# Designing a minibinder against GTP cyclohydrolase from Lacticaseibacillus sharpeae

The edge of a β-strand poses a double chemical problem. Its backbone needs hydrogen-bond partners in the proper register, while the side chains around it need neighbors of suitable shape and polarity. This site on GTP cyclohydrolase from Lacticaseibacillus sharpeae combined such a strand with aliphatic, aromatic and acidic side chains and the amides of a nearby helix. All structures and binding effects described here were predicted by computation, and none was measured.

Target sequence: MKEAGLMFSANKNRYATFGVLTRTSGPIVDAIWAIIDQNLQGVFPLQNLLKFSLKNKDGQLQVVFSEKDLDGGLAVDLNFDYSTDFPDAVFAYDDGNVQTVLLESEMD

Starting binder sequence: EVIFFIEIEQNGDYVTVKIYIIDEQGNEREIRITFPKDSNILNIYVIITVDGERKVFRITYDEDTKEYEATEEN

Folding the sequences together gives this model.
């Protein structure tokens, strides 16, 4: 039987690109992983590529999760100041072995 | 008719919100959201579709009761 919902298992090595860390921060990357582990696993069927839009909500960061072909989503209001340095979105990618948070410009 | 039940449990340093959904055909669905009490999370909005209609549930901290609550939005 195939193991449904095995994408983004927390027992894998996790990385963030230099581009993500430069445009955001370690604490924001940590929040992305926490959202995946605590708010998305078991709630939505996760594919190998997750999109996290970084929105300005009254000067504070809102993270909006979306995924291709998913009818639904999740938005999280975080206690971080919004910065115009933030990219429009970051992506989490699971290649089956390691998991990486990266920028759209870092994907081809 | 769609029926919702919301259950919130606090277990040590974590909060678990369960949303039980029974659609018009009687199919049951459970959505379970877990998060730490001492997190940077201010609000969580869970967006789902039930019987072709978009439903949004907001999870937030109530300062008066000192407990988390979840309510349907819209």

In the starting model, strand 4 of the 74-residue binder and the loop before it ran alongside target residues Asp71 to Phe80. Binder strand 3 met the target's helix at Gln38 and Asn39 and the following loop at Val43. Each variant was compared with the parent sequence, meaning the best design up to that point.

1. I33L, in strand 3, left computed binding about the same, and the parent sequence was kept. Binder Ile33 had rested against target Asn39 and Val43, whereas leucine reached only Asn39. The two side chains are equal in size but branch differently, and the contact with Val43 from this position apparently mattered little.

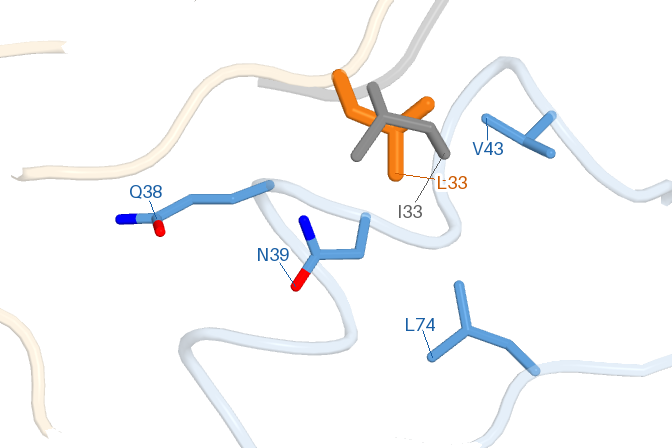
Close-up of I33L, with the old side chain in gray, the new one in orange and target Gln38, Asn39, Val43 and Leu74 in blue. Each close-up shows one of several predicted models, with close polar atoms joined by dashes; some don't hold up in repeat predictions, and the text doesn't count them.

2. L42N, in strand 4, was disfavored by the calculation and was dropped. Asparagine preserved the backbone hydrogen bond with target Asp77 and still touched Asp77 and Asn79, but it lost leucine's contact with target Leu78. A polar amide is a poor partner for an aliphatic side chain, which probably contributed to the cost.

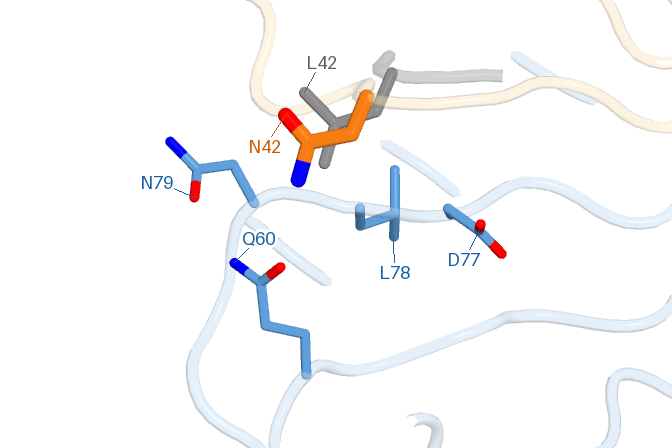
L42N beside target Gln60, Asp77, Leu78 and Asn79.

3. With E73Y, in the binder's C-terminal loop, computed binding went up, and the variant became the parent sequence. Neither glutamate nor tyrosine made a lasting contact with the target. The substitution exchanged a negative charge for an aromatic ring, but the interface contacts did not explain the gain.

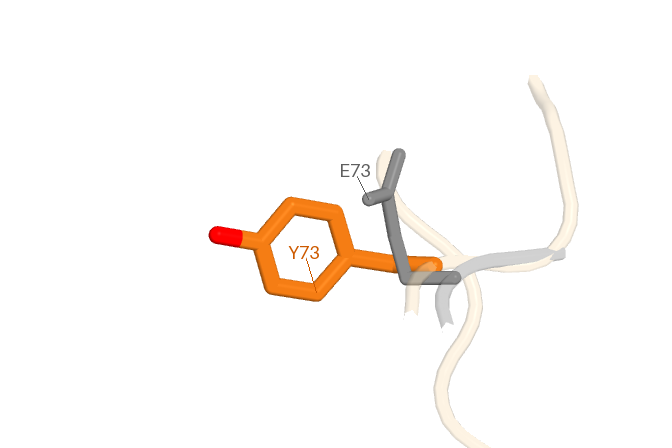
E73Y, with no target residue near enough to be drawn.

4. I31K, F35I and P36S in strand 3, with N40P in the following loop, were expected to enhance affinity, and all were carried forward. Binder Ile31 had only grazed target Val43 in the parent model, whereas Lys31 lay against it and hydrogen-bonded to its backbone. Ser36 replaced proline's packing against target Gln38 with hydrogen bonds. Ile35 remained marginal to the interface, and Pro40 kept asparagine's backbone bond with target Asn79 and its contact with Phe80. Binder Ile33 lost touch with Val43. The added hydrogen bonds or a stiffer loop may have helped, but no single substitution could be credited.

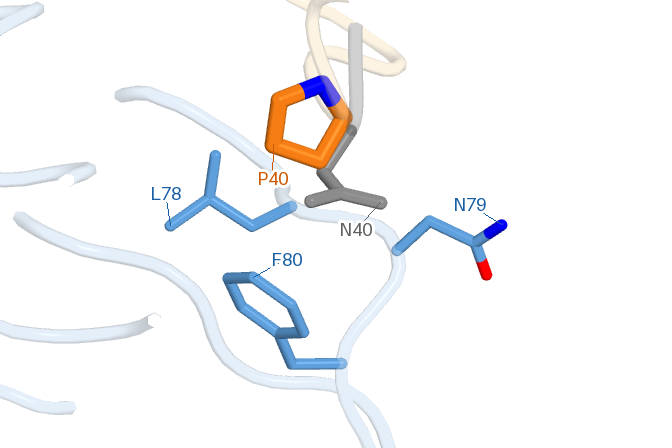
N40P beside target Leu78, Asn79 and Phe80.

5. R29T in strand 3 and I47Q in strand 4 together ranked better, giving a new parent sequence. Binder position 29 had no persistent target contact before or after. Gln47, like isoleucine, lay against target Gly72 and paired with the backbone of Gly73. The new contact arose next door, where binder Val46 met target Leu74. A small adjustment of the strand may have improved hydrophobic packing, although the two substitutions were not separated.

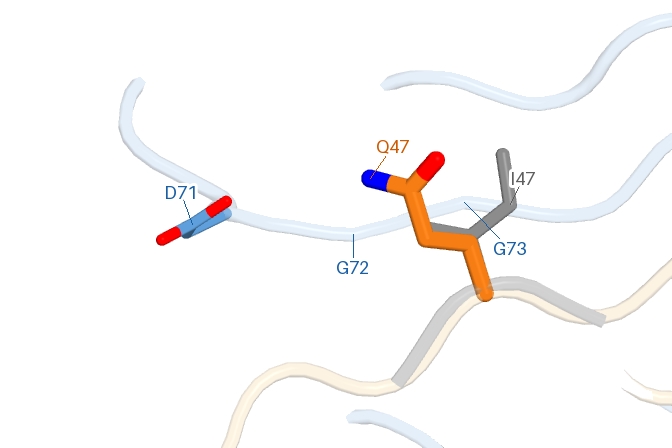
I47Q beside target Asp71, Gly72 and Gly73.

6. Q47W and I48H, neighbors in strand 4, sent computed binding sharply down and were discarded. Trp47 spread across target Gly72 to Ala75, and His48 reached target Phe44, where isoleucine had made no stable contact. Binder Tyr45 gained a hydrogen bond to target Lys57, Thr49 switched to backbone pairing with target Asp71, and Val46 lost target Leu74. Broader contact thus did not ensure a better prediction. One possible cost was placing a polar imidazole against a hydrophobic patch.

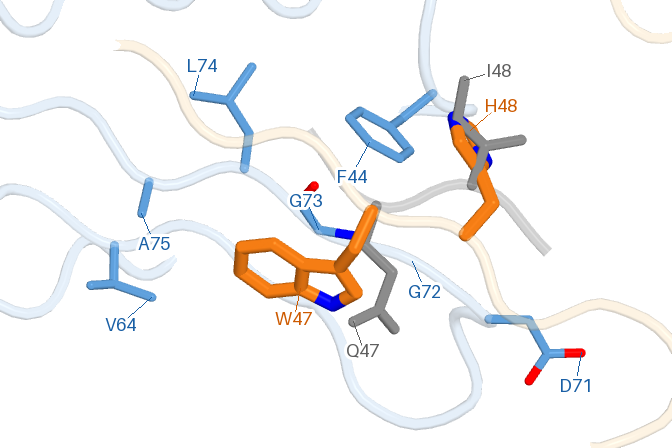
Q47W and I48H with target Phe44, Val64 and Asp71 through Ala75.

7. The combination of E30I, R32T, T49K and R58K was predicted to be harmless but no better, so the parent sequence stood. Binder positions 30 in strand 3 and 58 in strand 5 stayed out of steady contact, and position 32 only brushed target Gln38, Gln41 and Val43 with either residue. In strand 4, Lys49 replaced threonine's hydrogen bond to target Asp71 with a salt bridge, while Tyr45 gained a bond to target Lys57. Pairing charges costs them some hydration, which may explain the lack of net benefit.

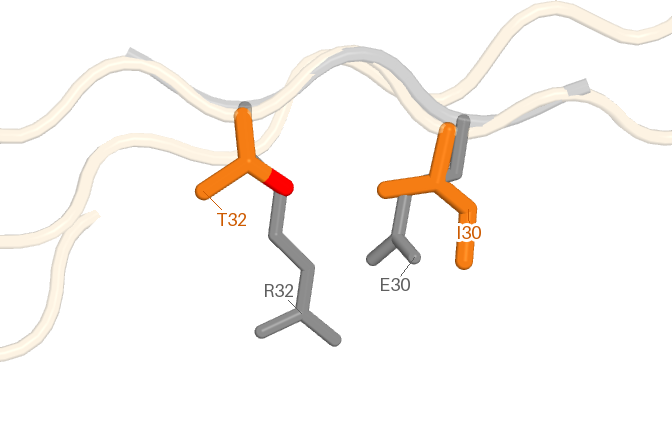
R32T and E30I, with no target residue near enough to be drawn.

8. I33L, T34D, I41L and Q47V, spanning strand 3, the loop and strand 4, ranked far worse and were not kept. The variant could not be placed reliably on the target, so its contacts were unknown. In the parent sequence, Ile33 touched target Asn39, Thr34 hydrogen-bonded to Gln38 and Asn39, Ile41 met target Val76, and Gln47 paired with target Gly73. Since I33L had been neutral in an earlier background, suspicion fell on the other substitutions or their combination.

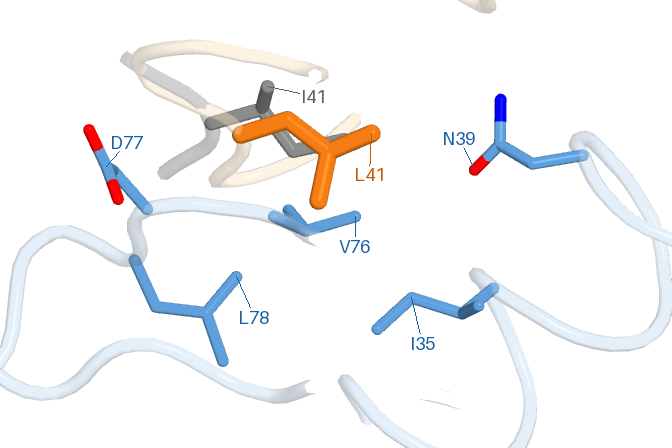
I41L among target Ile35, Asn39, Val76, Asp77 and Leu78.

9. I44Q, in strand 4, was expected to reduce affinity greatly and was rejected. Binder Ile44 had nestled against target Leu74 and Val76, which project from the same face of their strand. With glutamine, no dependable binding arrangement emerged. An amide in this greasy spot would presumably give up water without finding good replacement hydrogen bonds.

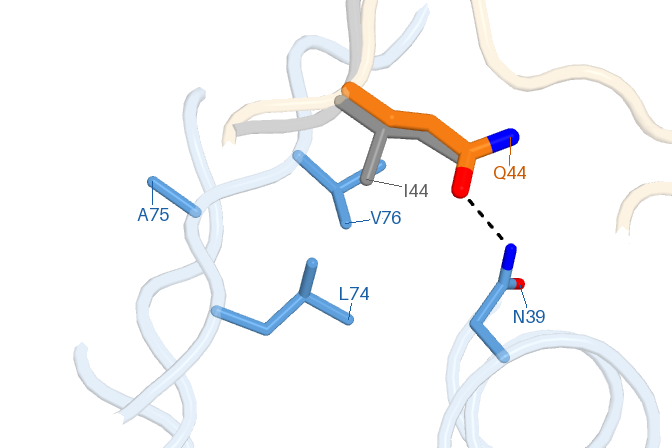
I44Q with target Asn39, Leu74, Ala75 and Val76.

10. I44L and Q47W, both in strand 4, made little difference to computed binding, and the parent sequence was retained. Leu44 maintained the contacts with target Leu74 and Val76 and also reached Asn39, suggesting that another aliphatic residue could fill this place. Trp47 again covered target Gly72 to Ala75. Binder Ile48 came against target Phe44, and Thr49 exchanged its hydrogen bond to target Asp71 for backbone pairing. The extra contact brought no evident advantage.

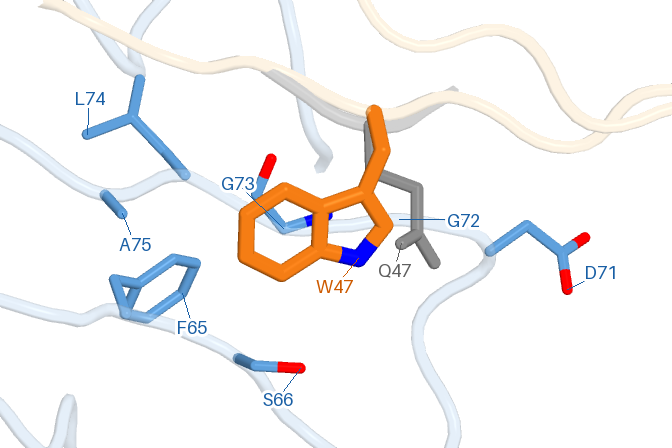
Q47W with target Phe65, Ser66 and Asp71 through Ala75.

11. S36D in strand 3 with I44L in strand 4 ranked about level with the parent sequence and was not adopted. Asp36 still hydrogen-bonded to target Gln38, though without serine's backbone bond, and Leu44 again touched target Asn39, Leu74 and Val76. Binder Pro40 gained target Leu78, while Val46 lost Leu74 and Thr49 lost its bond to target Asp71. These changes were presumably minor or offset one another.

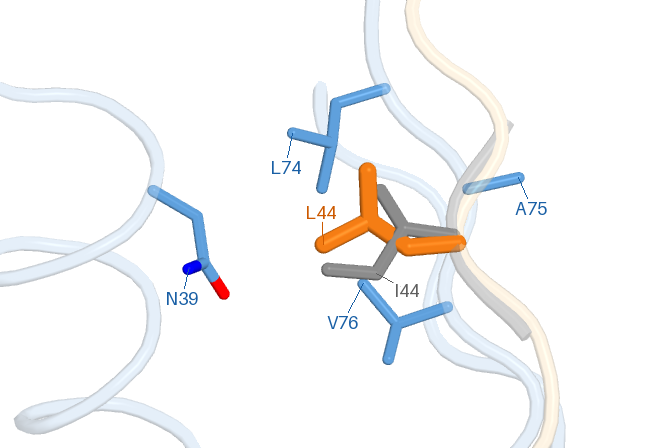
I44L with target Asn39, Leu74, Ala75 and Val76.

12. T34P in strand 3 and L42I in strand 4 were strongly disfavored by the calculation and were dropped. Ile42 reproduced leucine's contacts with target Asp77 to Asn79. Pro34 kept the bond to target Asn39 and touched Gln38, but no longer paired with the Gln38 backbone. Binder Ser36 also lost a bond to Gln38, and Val46 left target Phe44 and Leu74, although Tyr45 gained a bond to target Lys57. Proline has no backbone NH to donate, making it the likelier cause, but it was not tested alone.

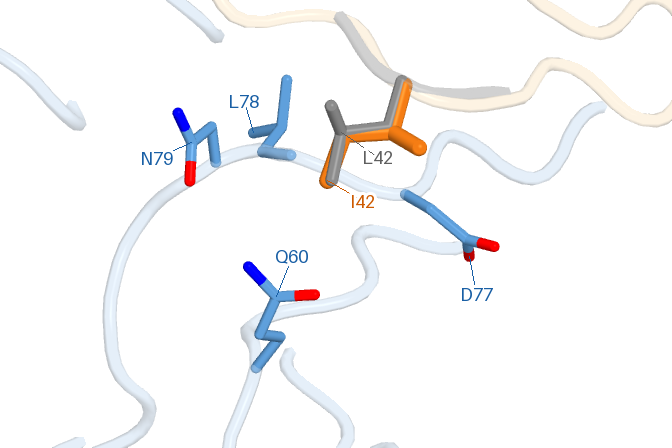
L42I beside target Gln60, Asp77, Leu78 and Asn79.

13. K31L, R32Y and T34S in strand 3, together with L42H in strand 4, were predicted to be very harmful and were set aside. No trustworthy model of the complex resulted. Leucine could not offer the side-chain hydrogen bond that binder Lys31 had made to target Val43, and histidine put a polar ring where Leu42 had met target Leu78. The changes at peripheral Arg32 and at Thr34, which had bonded to the target helix, could also have contributed.

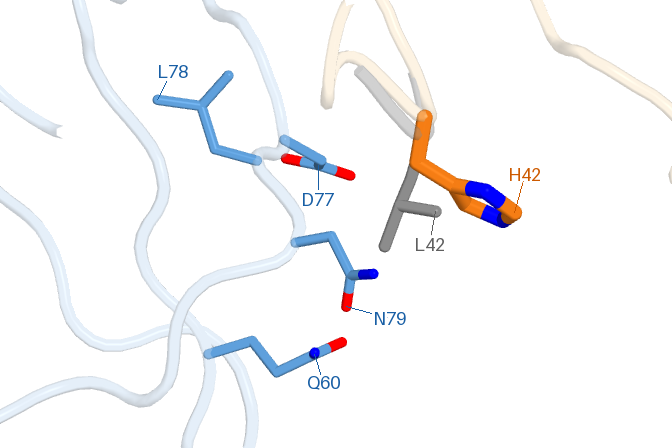
L42H with target Gln60, Asp77, Leu78 and Asn79.

14. With I44H alone, in strand 4, computed binding went down steeply, and the parent sequence stayed. The binder's position on the target became uncertain. Histidine is flat and polar, and probably could not replace isoleucine against target Leu74 and Val76. This reading fitted both the large penalty for glutamine and the tolerance of leucine.

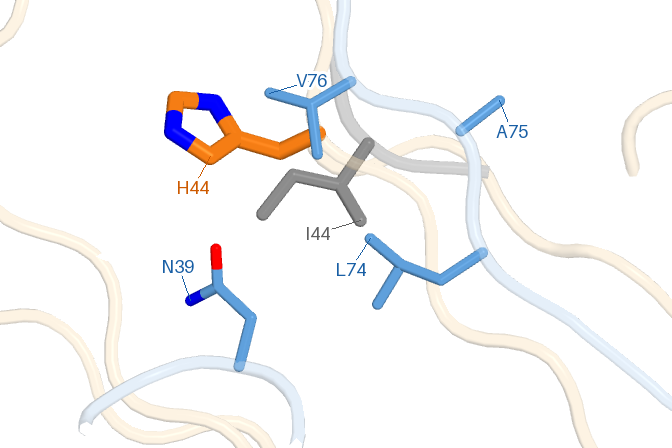
I44H laid onto the earlier design's pose, with target Asn39, Leu74, Ala75 and Val76.

15. I33V in strand 3 and P40V in the loop ranked far worse and were not carried forward. Val33 still touched target Asn39, and Val40 retained the backbone bond with target Asn79 and the contact with Phe80. Binder Val46 lost target Leu74, but that had also happened without penalty in variant 11. The contacts therefore did not explain so large a fall.

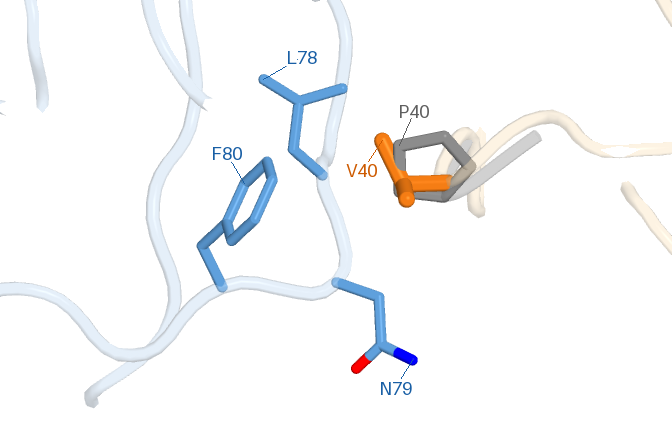
P40V beside target Leu78, Asn79 and Phe80.

16. R32Y and I33V in strand 3, P40S in the loop and Y45F in strand 4 were together expected to reduce affinity severely, and were rejected. Tyr32 gained a backbone bond with target Gly42. Val33, Ser40 and Phe45 kept their predecessors' contacts, including the pairing of position 45 with target Ala75. However, binder Val46 lost target Phe44 and Leu74, and Gln47 no longer lay against target Gly72, suggesting a loosened strand 4. Like variant 15, this one shortened Ile33 and removed Pro40, so either change might have been responsible.

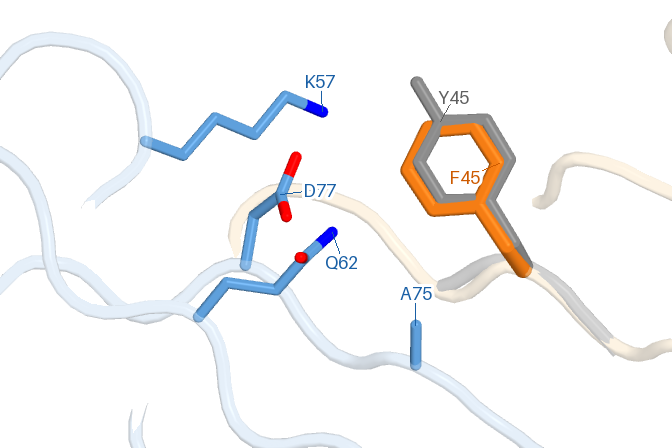
Y45F with target Lys57, Gln62, Ala75 and Asp77.

17. Q47W by itself, in strand 4, was predicted to be neutral and did not replace the parent sequence. Tryptophan kept the backbone bond with target Gly73 and extended glutamine's contact with Gly72 as far as Ala75. Binder Val46 lost target Leu74, and Thr49 shifted to backbone pairing with target Asp71. Because these same changes occurred in variant 6, the large penalty there most likely came from I48H, alone or in combination with tryptophan.

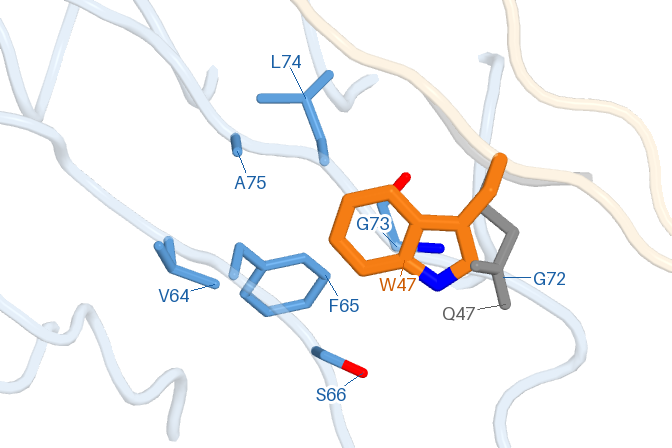
Q47W with target Val64, Phe65, Ser66 and Gly72 through Ala75.

The best design overall was variant 5, which carried R29T, I31K, F35I, P36S, N40P, I47Q and E73Y. It ranked far better than the starting binder, and its interface was predicted with confidence.

Final binder sequence: EVIFFIEIEQNGDYVTVKIYIIDEQGNETEKRITISKDSPILNIYVQITVDGERKVFRITYDEDTKEYEATEYN

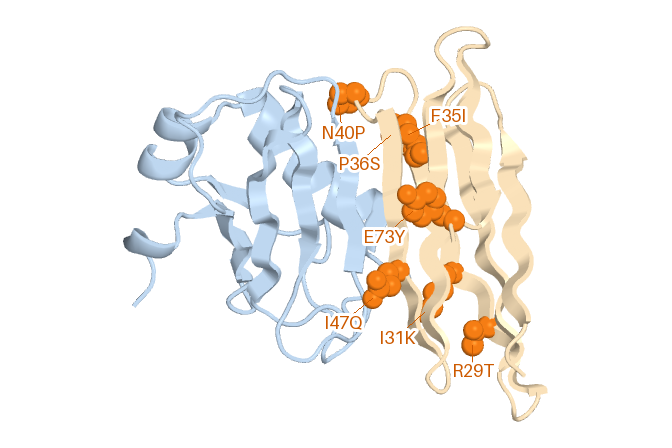
The final complex, with the target in pale blue, the binder in pale orange and side chains that differ from the start as orange spheres.

The predictions favored a binder that paired its backbone with the target strand, joining binder positions 40, 42, 43, 45 and 47 to target Asn79, Asp77, Ala75 and Gly73. Along that pairing they favored aliphatic side chains: isoleucine or leucine at position 44 against target Leu74 and Val76, and leucine at 42 against target Leu78. Binder Ile41 and Val46 completed this hydrophobic surface. Position 47 accepted glutamine or tryptophan, and position 49 could meet target Asp71 with threonine or lysine.

Toward the target helix and its adjoining loop, the favored design used hydrogen bonds, from binder Lys31 to target Val43, from Thr34 to Gln38 and Asn39, and from Ser36 to Gln38. Binder Tyr73 was also favored, for no reason visible at the interface. The calculations argued most clearly against polar residues at binder positions 44 and 42. On the less direct evidence of combined substitutions, they also argued against histidine at 48, replacing Thr34, and shortening Ile33 while removing Pro40.